Mutations in a minibinder designed against an anti-sigma factor antagonist

Target, from Bailinhaonella thermotolerans: MDVSVVRRTADSAELRVCGEVDISTAGVLRMRLHREIDGGRRRLVVDFSGVRFCDASGLRVLVATRNRLLRIGGSLRLSGVSDNLRKILRLTGLEGVFPPTPIPVRP

Starting binder: SREEELKKGFEKLDKLWDQVQKAKDFLRKLRLFRKFLRELVKVMLKYGDEDEIEDEELMERLKEFIKKGSRMQAEVFDGFDEFEKKEKKEKKQ

Computed backbone of the complex, before any changes:
């Protein structure tokens, strides 16, 4: 599993994750996301399009990170989701929490 | 209390997990496992920041449920696609 910062501002960060998120890698992902929050970012966008597999341990990281951000007035959004992850989000009831595509900003 | 609500969630997860293990029909097993995952996600949404669960036994219990979910996901992953297609057909009635 690989995690890279695509862009960062004082208030936000976009990260890209590639590979598999499972029990052996979920802790690293949590550390990388929470490090951004510790550094002052309140709005995180994570590109999961390169994630081939994400199990319950990965879902926990996403939910825990989201919950932490909400407590400080921030947000977590997924900018890309593999077909497999989209199926898991739908089947587990997280699709409303992490919509499969960005909601269009149309006034 | 939050601890009592968490324990109630764990009781439901235990019952669902036992039902998953006892199910002999593959589609029924997938239905039960989906319910297990939905309840696990519900618990994580309410109590999902592990820093907010101060009781180490309860935190370890949650981690065990997550391991169960992760292992079963690896075993049945391909079957979810077929299950989803059949559910859409049933709702369309």
């Amino acid at each position: 599993m690989d995690v890279s910062v695509v862009r960062r501002t004082a208030d936000s960060a976009e990260l890209r994750v590639c590979g598999e998120v499972d029990i052996s890698t979920a802790g690293v992902l949590r550390m990388r996301l929470h490090r951004e929050i510790d550094g002052g970012r309140r709005r995180l966008v994570v590109d999961f399009s390169g994630v081939r597999f994400c199990d319950a341990s990965g879902l926990r990281v996403l939910v825990a990170t989201r919950n932490r951000l909400l407590r400080i007035g921030g947000s977590l959004r997924l900018s890309g989701v593999s077909d497999n992850l989209r199926k898991i989000l739908r089947l587990t009831g997280l699709e409303g929490v992490f919509p499969p595509t960005p909601i269009p900003v149309r006034p | 209390s939050r601890e009592e609500e968490l324990k109630k969630g764990f009781e439901k997860l235990d019952k669902l997990w036992d039902q998953v293990q006892k199910a002999k029909d593959f589609l029924r097993k997938l239905r039960l496992f989906r319910k297990f995952l939905r309840e696990l996600v519900k618990v994580m949404l309410k109590y999902g920041d592990e820093d907010e669960i101060e009781d180490e036994e309860l935190m370890e219990r949650l981690k065990e449920f997550i391991k169960k979910g992760s292992r079963m996901q690896a075993e049945v992953f391909d079957g979810f696609d077929e299950f989803e297609k059949k559910e859409k057909k049933e709702k369309k009635q």

The target site combined a hydrophobic patch (Leu59, Val63, Leu91, Thr92, Leu94), a basic flank (Arg30, Arg60, Arg68, Arg71) and loops carrying Glu20, Asp22, Phe53 and Asp55. The binder met it with helices 2 and 3 and their connecting loop. All structures and effects described here were computed, not measured. Each mutant was compared with the parent sequence, the best design up to that point. Mutated positions always belong to the binder.

The first mutant combined Arg38His, Gly48Lys and Gln73His. Arg38 had hydrogen-bonded to the target backbone at Arg90 and Leu91, Gln73 to that of Ala56, and Gly48 had grazed target Ala64 and Asn67. Predicted binding was much weaker. No reliable complex emerged, so lost hydrogen bonds and crowding at position 48 remained only possible explanations.

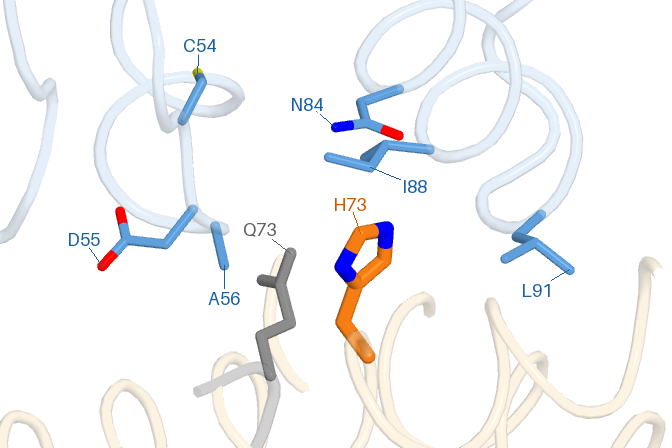
Gln73His near target Asp55 and Ala56, with the old side chain gray, the new one orange and target residues blue. These views use one predicted model apiece and draw its polar contacts as dashes; only those that persist from model to model count as bonds in the text.

Glu50Met, Ser70Arg and Gln73Val replaced a glutamate paired with target Arg30 and Arg60, a serine hydrogen-bonded to target Asp55 and Ser57, and the glutamine beside target Ala56. This mutant was a far poorer predicted binder. Its placement was uncertain, but arginine may have been too large for the serine's niche.

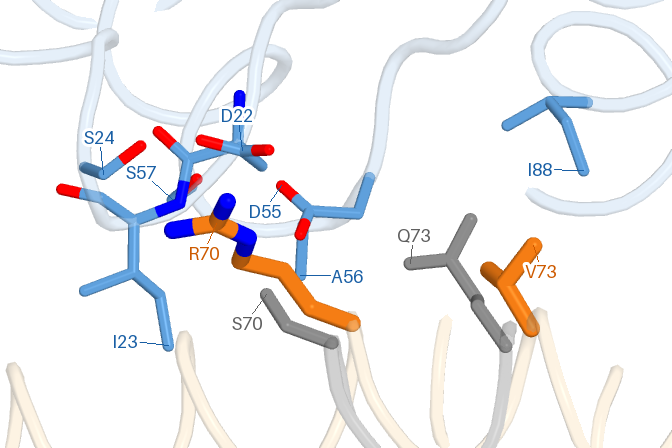
Ser70Arg and Gln73Val laid onto the parent's pose, near target Asp55, Ala56 and Ser57.

Gln73Leu was paired with Phe77Tyr, where phenylalanine had rested against target Asn84. Predicted binding was essentially unchanged. Leu73 met target Ile88, while Tyr77 hydrogen-bonded to target Asn84 and lay against Lys87 and Ile88, perhaps offsetting the glutamine's lost hydrogen bond.

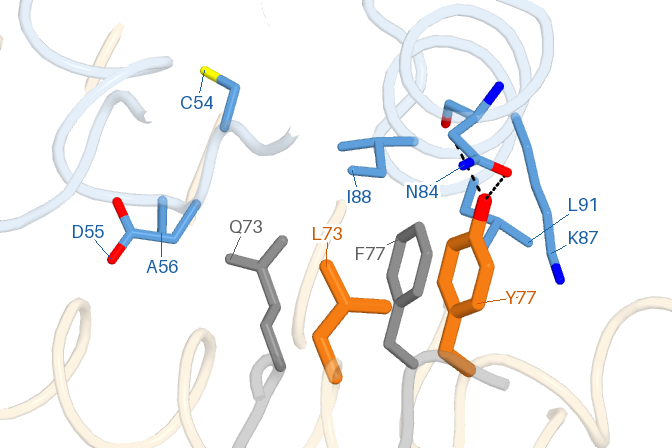
Phe77Tyr and Gln73Leu beside target Asn84, Lys87 and Ile88.

Glu50Gly and Glu52Asp altered loop residues that had formed salt bridges with target Arg30 and Arg60, and with Arg71, respectively. The mutant was predicted to bind about equally well. Gly50 made no lasting contact and Asp52 scarcely reached Arg71, suggesting that these bridges contributed little, as is common for solvent-exposed ion pairs.

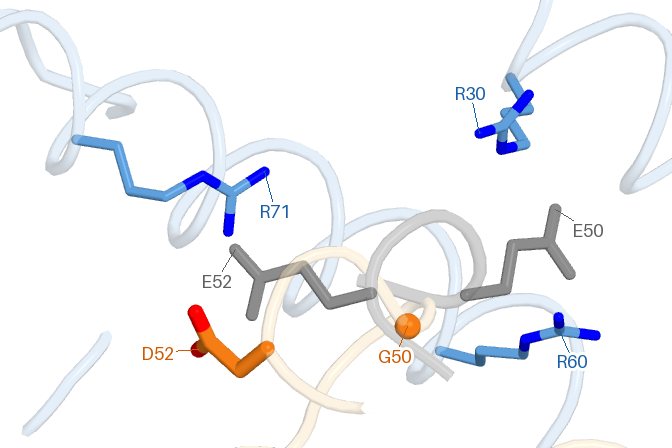
Glu50Gly and Glu52Asp with target Arg30, Arg60 and Arg71.

Val41Thr changed a residue lying against target Leu94, and Glu84Ala one with no persistent target contact. Together they were expected to hurt binding. Thr41 touched target Thr92 and Leu94, while Ala84 stayed clear. A hydroxyl in the hydrophobic patch was the likelier cause, although it was not tested alone.

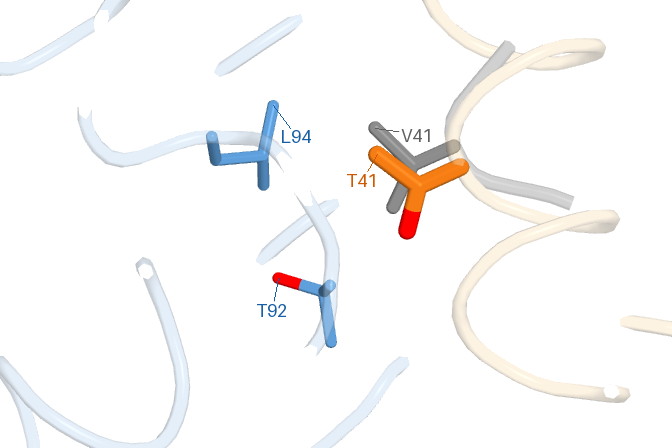
Val41Thr next to target Thr92 and Leu94.

Glu60Arg and Ala74Arg both lay in helix 3, where Glu60 had not engaged the target and Ala74 had only brushed target Phe53. Predicted binding was stronger, and this mutant became the parent sequence. Arg74 formed salt bridges with target Glu20 and Asp22 and lay against Phe53, which binder Phe77 now also touched. Binder Arg60 made no lasting contact, so the long cationic side chain reaching the acidic pair probably explained the gain.

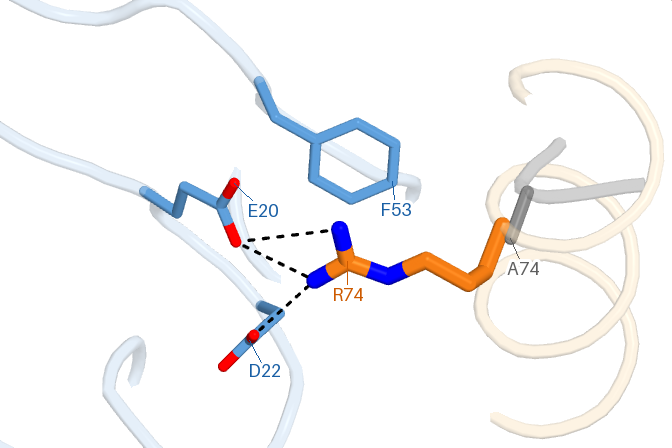
Ala74Arg with target Glu20, Asp22 and Phe53.

Next came Leu45Phe, Glu50Pro and Lys63Thr. Leu45 had contacted target Val63, Leu94 and Val97, Glu50 had paired with target Arg60, and Lys63 had been free. The mutant was predicted to bind worse. Phe45 touched target Arg60 instead of Val97, Pro50 lacked the salt bridge, and Thr63 met target Ile23. Binder Ser70 and Gln73 each lost a hydrogen bond to the target backbone, hinting that the ring or the proline had disturbed the fit.

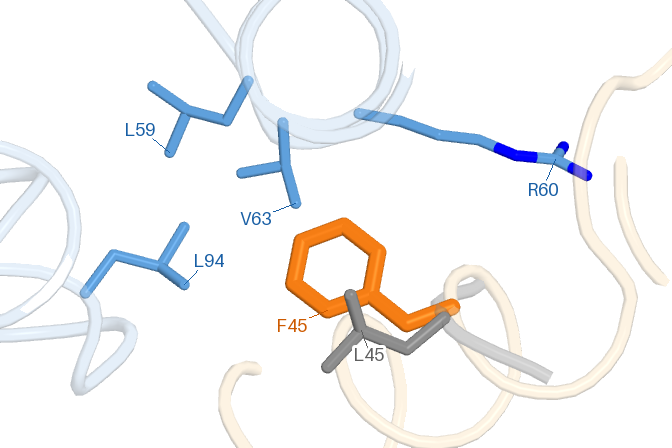
Leu45Phe near target Arg60, Val63 and Leu94, with the earlier binder laid onto the new pose.

Leu37Ile and Glu50Arg replaced a leucine touching target Thr92 and the glutamate paired with target Arg60. The result was a poorer predicted binder. Ile37 added contact with target Leu91, but Arg50 hardly reached the target, and binder Asp49 and Glu52 lost their bridges to target Arg71. Since glycine had been tolerated at position 50, added positive charge was a more plausible cause than the missing acid; isoleucine may also have contributed.

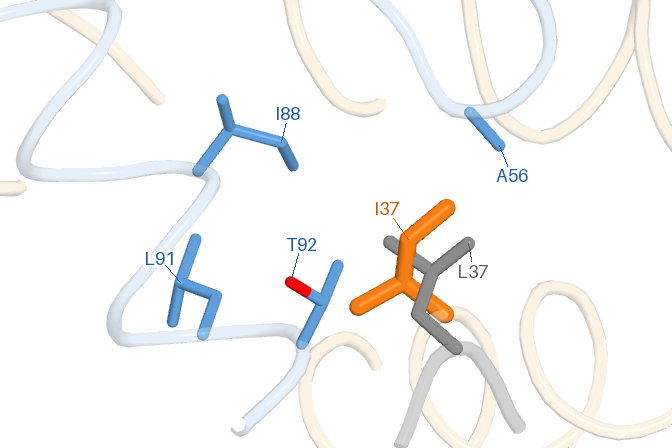
Leu37Ile beside target Leu91 and Thr92.

Leu45Phe, Gln73Leu and Phe77Tyr were then combined. Leu45 had occupied the hydrophobic patch, Gln73 had hydrogen-bonded to the target backbone at Cys54 and Ala56, and Phe77 had touched target Phe53. Predicted binding was weaker. Phe45 kept the leucine's partners, Leu73 met target Phe53 and Ile88, and Tyr77 hydrogen-bonded to target Asn84. Binder Arg74, however, lost its bridge to target Asp22, which may have outweighed the new packing.

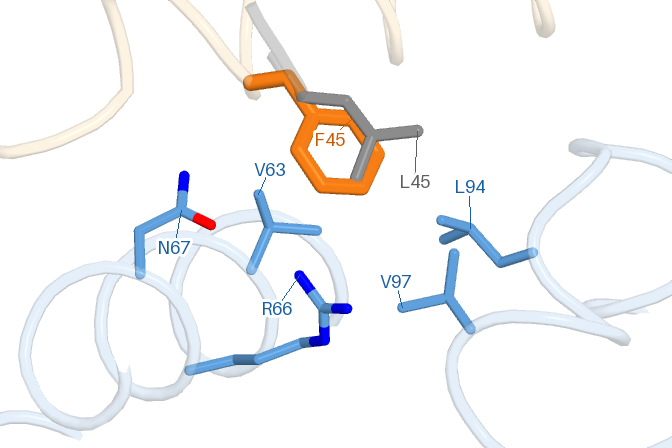
Leu45Phe among target Val63, Asn67, Leu94 and Val97.

Arg34Glu and Leu40Phe changed helix 2 residues that had leaned on target Leu91 and grazed target Ala56, respectively. The pair was expected to hurt binding severely. Glu34 still touched Leu91, while Phe40 pressed against Ala56 and binder Ile66 lost contact with it. The ring may have crowded this spot, though charge reversal could not be excluded.

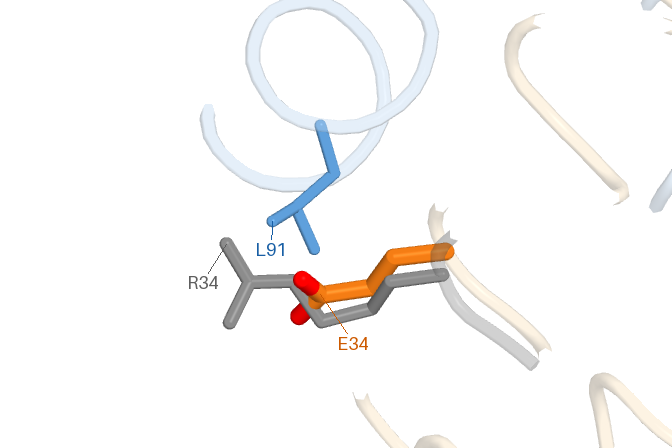
Arg34Glu beside target Leu91.

Val41Ile and Leu45Pro altered two residues sharing target Leu94, with Val41 also on Thr92 and Leu45 on Val63 and Val97. This mutant was predicted to bind far worse. Ile41 kept its partners, but Pro45 only skimmed Val63, and the binder loop's salt bridges were lost. Proline probably both removed hydrophobic packing and distorted the end of helix 2.

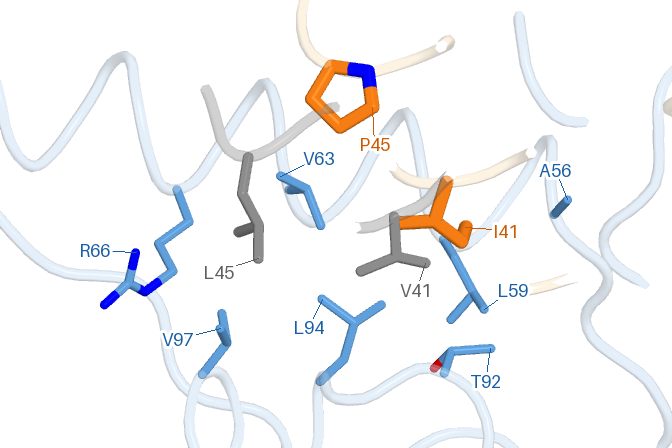
Val41Ile and Leu45Pro facing target Val63, Thr92, Leu94 and Val97.

Arg34Glu, at the contact with target Leu91, was also paired with Asp51Arg, at a position then lacking a stable partner. Predicted binding hardly changed. Glu34 retained Leu91, and Arg51 approached the like charges of target Arg68 and Arg71 without evident cost. This tolerance implicated Leu40Phe in the earlier loss.

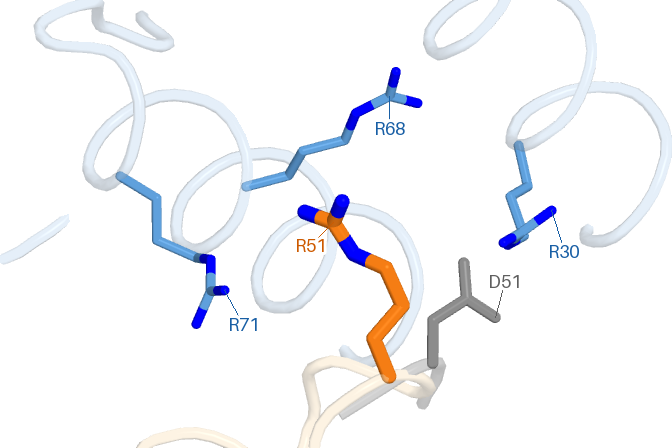
Asp51Arg near target Arg30, Arg68 and Arg71.

Gly48Ile and Arg74Gly replaced a glycine close to target Arg60, Ala64 and Asn67, and the arginine bridging target Glu20 and Asp22. They gave a poorer predicted binder. The binder shifted, Ile48 met Ala64, and Gly74 barely reached target Phe53. Losing the arginine's bridges was a likely cause, although bulk at position 48 could have added to it.

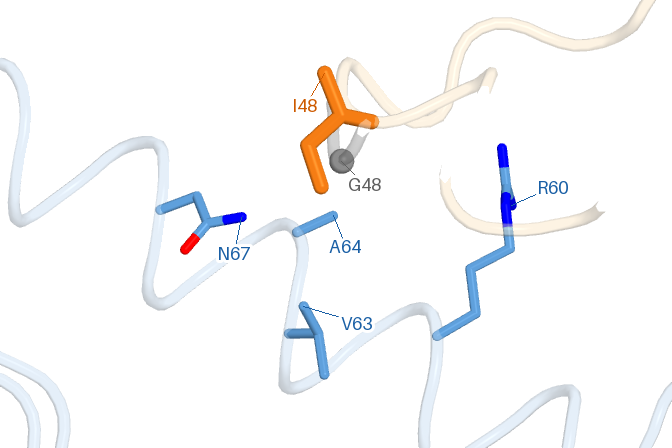
Gly48Ile near target Arg60, Val63, Ala64 and Asn67.

Among Arg34Lys, Lys46Ile and Lys63Thr, only the first affected a residue in regular contact with the target, at Leu91. The mutant was predicted to bind better and became the parent sequence. Lys34 stayed on Leu91, Ile46 and Thr63 made no lasting target contact, and binder Met44 gained target Ala56. These small changes did not clearly explain the improvement.

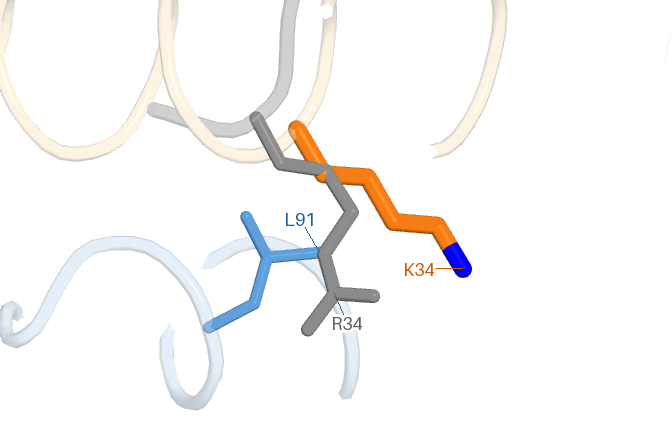
Arg34Lys beside target Leu91.

Leu45Phe and Gln73Leu were introduced into this parent, where Leu45 touched target Val63 and Leu94 and Gln73 bonded to the target backbone at Cys54 and Ala56. They were expected neither to help nor to hurt. Phe45 added target Val97 and Leu73 met target Phe53, possibly balancing the lost hydrogen bonds. Neither substitution was therefore harmful in every context.

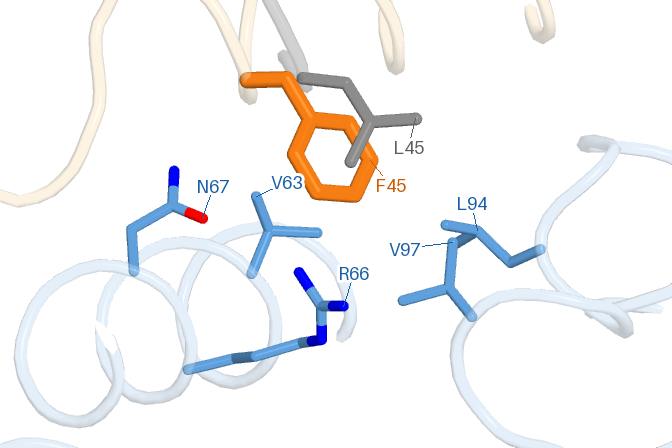
Leu45Phe with target Val63, Leu94 and Val97.

Leu37Ile and Arg74Glu changed a leucine now just grazing target Thr92 and the arginine paired with target Glu20 and Asp22. Predicted binding was much weaker. Ile37 contacted Thr92, whereas Glu74 formed neither bridge and sat near target Asp55. Charge repulsion was the likely main cause, although Leu37Ile had also appeared in an earlier, weaker mutant.

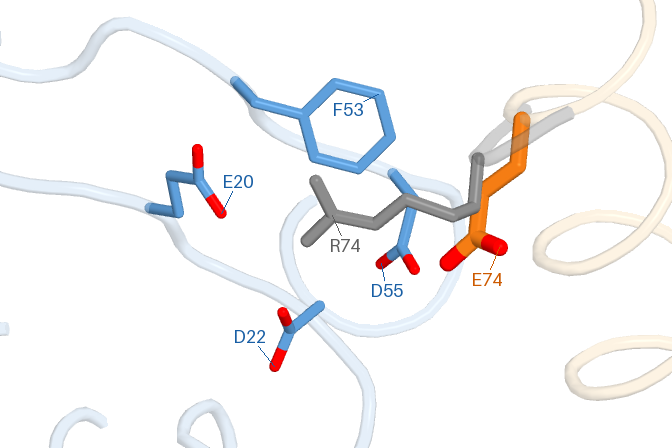
Arg74Glu near target Glu20, Asp22, Phe53 and Asp55.

The best design carried Arg34Lys, Lys46Ile, Glu60Arg, Lys63Thr and Ala74Arg. It was a far better predicted binder than the starting sequence, with a confidently modelled interface.

Best design: SREEELKKGFEKLDKLWDQVQKAKDFLRKLRLFKKFLRELVKVMLIYGDEDEIEDEELMRRLTEFIKKGSRMQREVFDGFDEFEKKEKKEKKQ

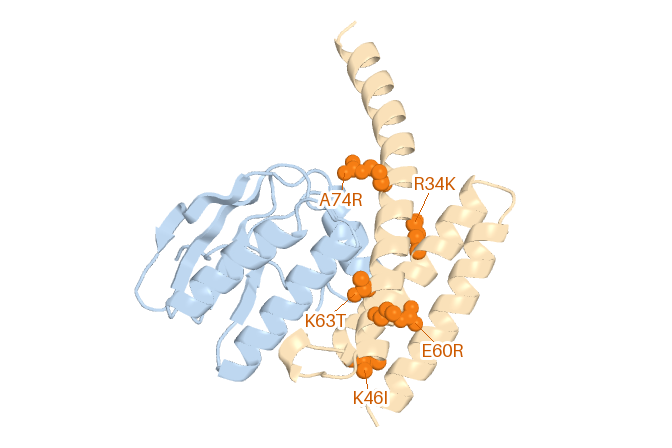
The whole complex, with the target pale blue, the binder pale orange and side chains differing from the start as orange spheres.

Overall, the predictions favored arginine at binder position 74, reaching target Glu20 and Asp22 across Phe53. They favored hydrophobic side chains at binder positions 41, 44 and 45 against target Leu59, Val63, Thr92 and Leu94. The best design also kept Arg38 bonded to the backbone of target Leu91, and Ile66, Ser70 and Gln73 along target residues 54 to 57, although leucine could replace the glutamine. Its acidic loop complemented the target's arginines, but individual salt bridges there appeared dispensable.

The predictions argued against glycine or an acid at binder position 74, proline at 45, threonine at 41 and an aromatic ring at 40, and less clearly against isoleucine at 37, arginine at 50 and bulk at 48 or 70. Because every mutant carried more than one mutation, these assignments remained inferences.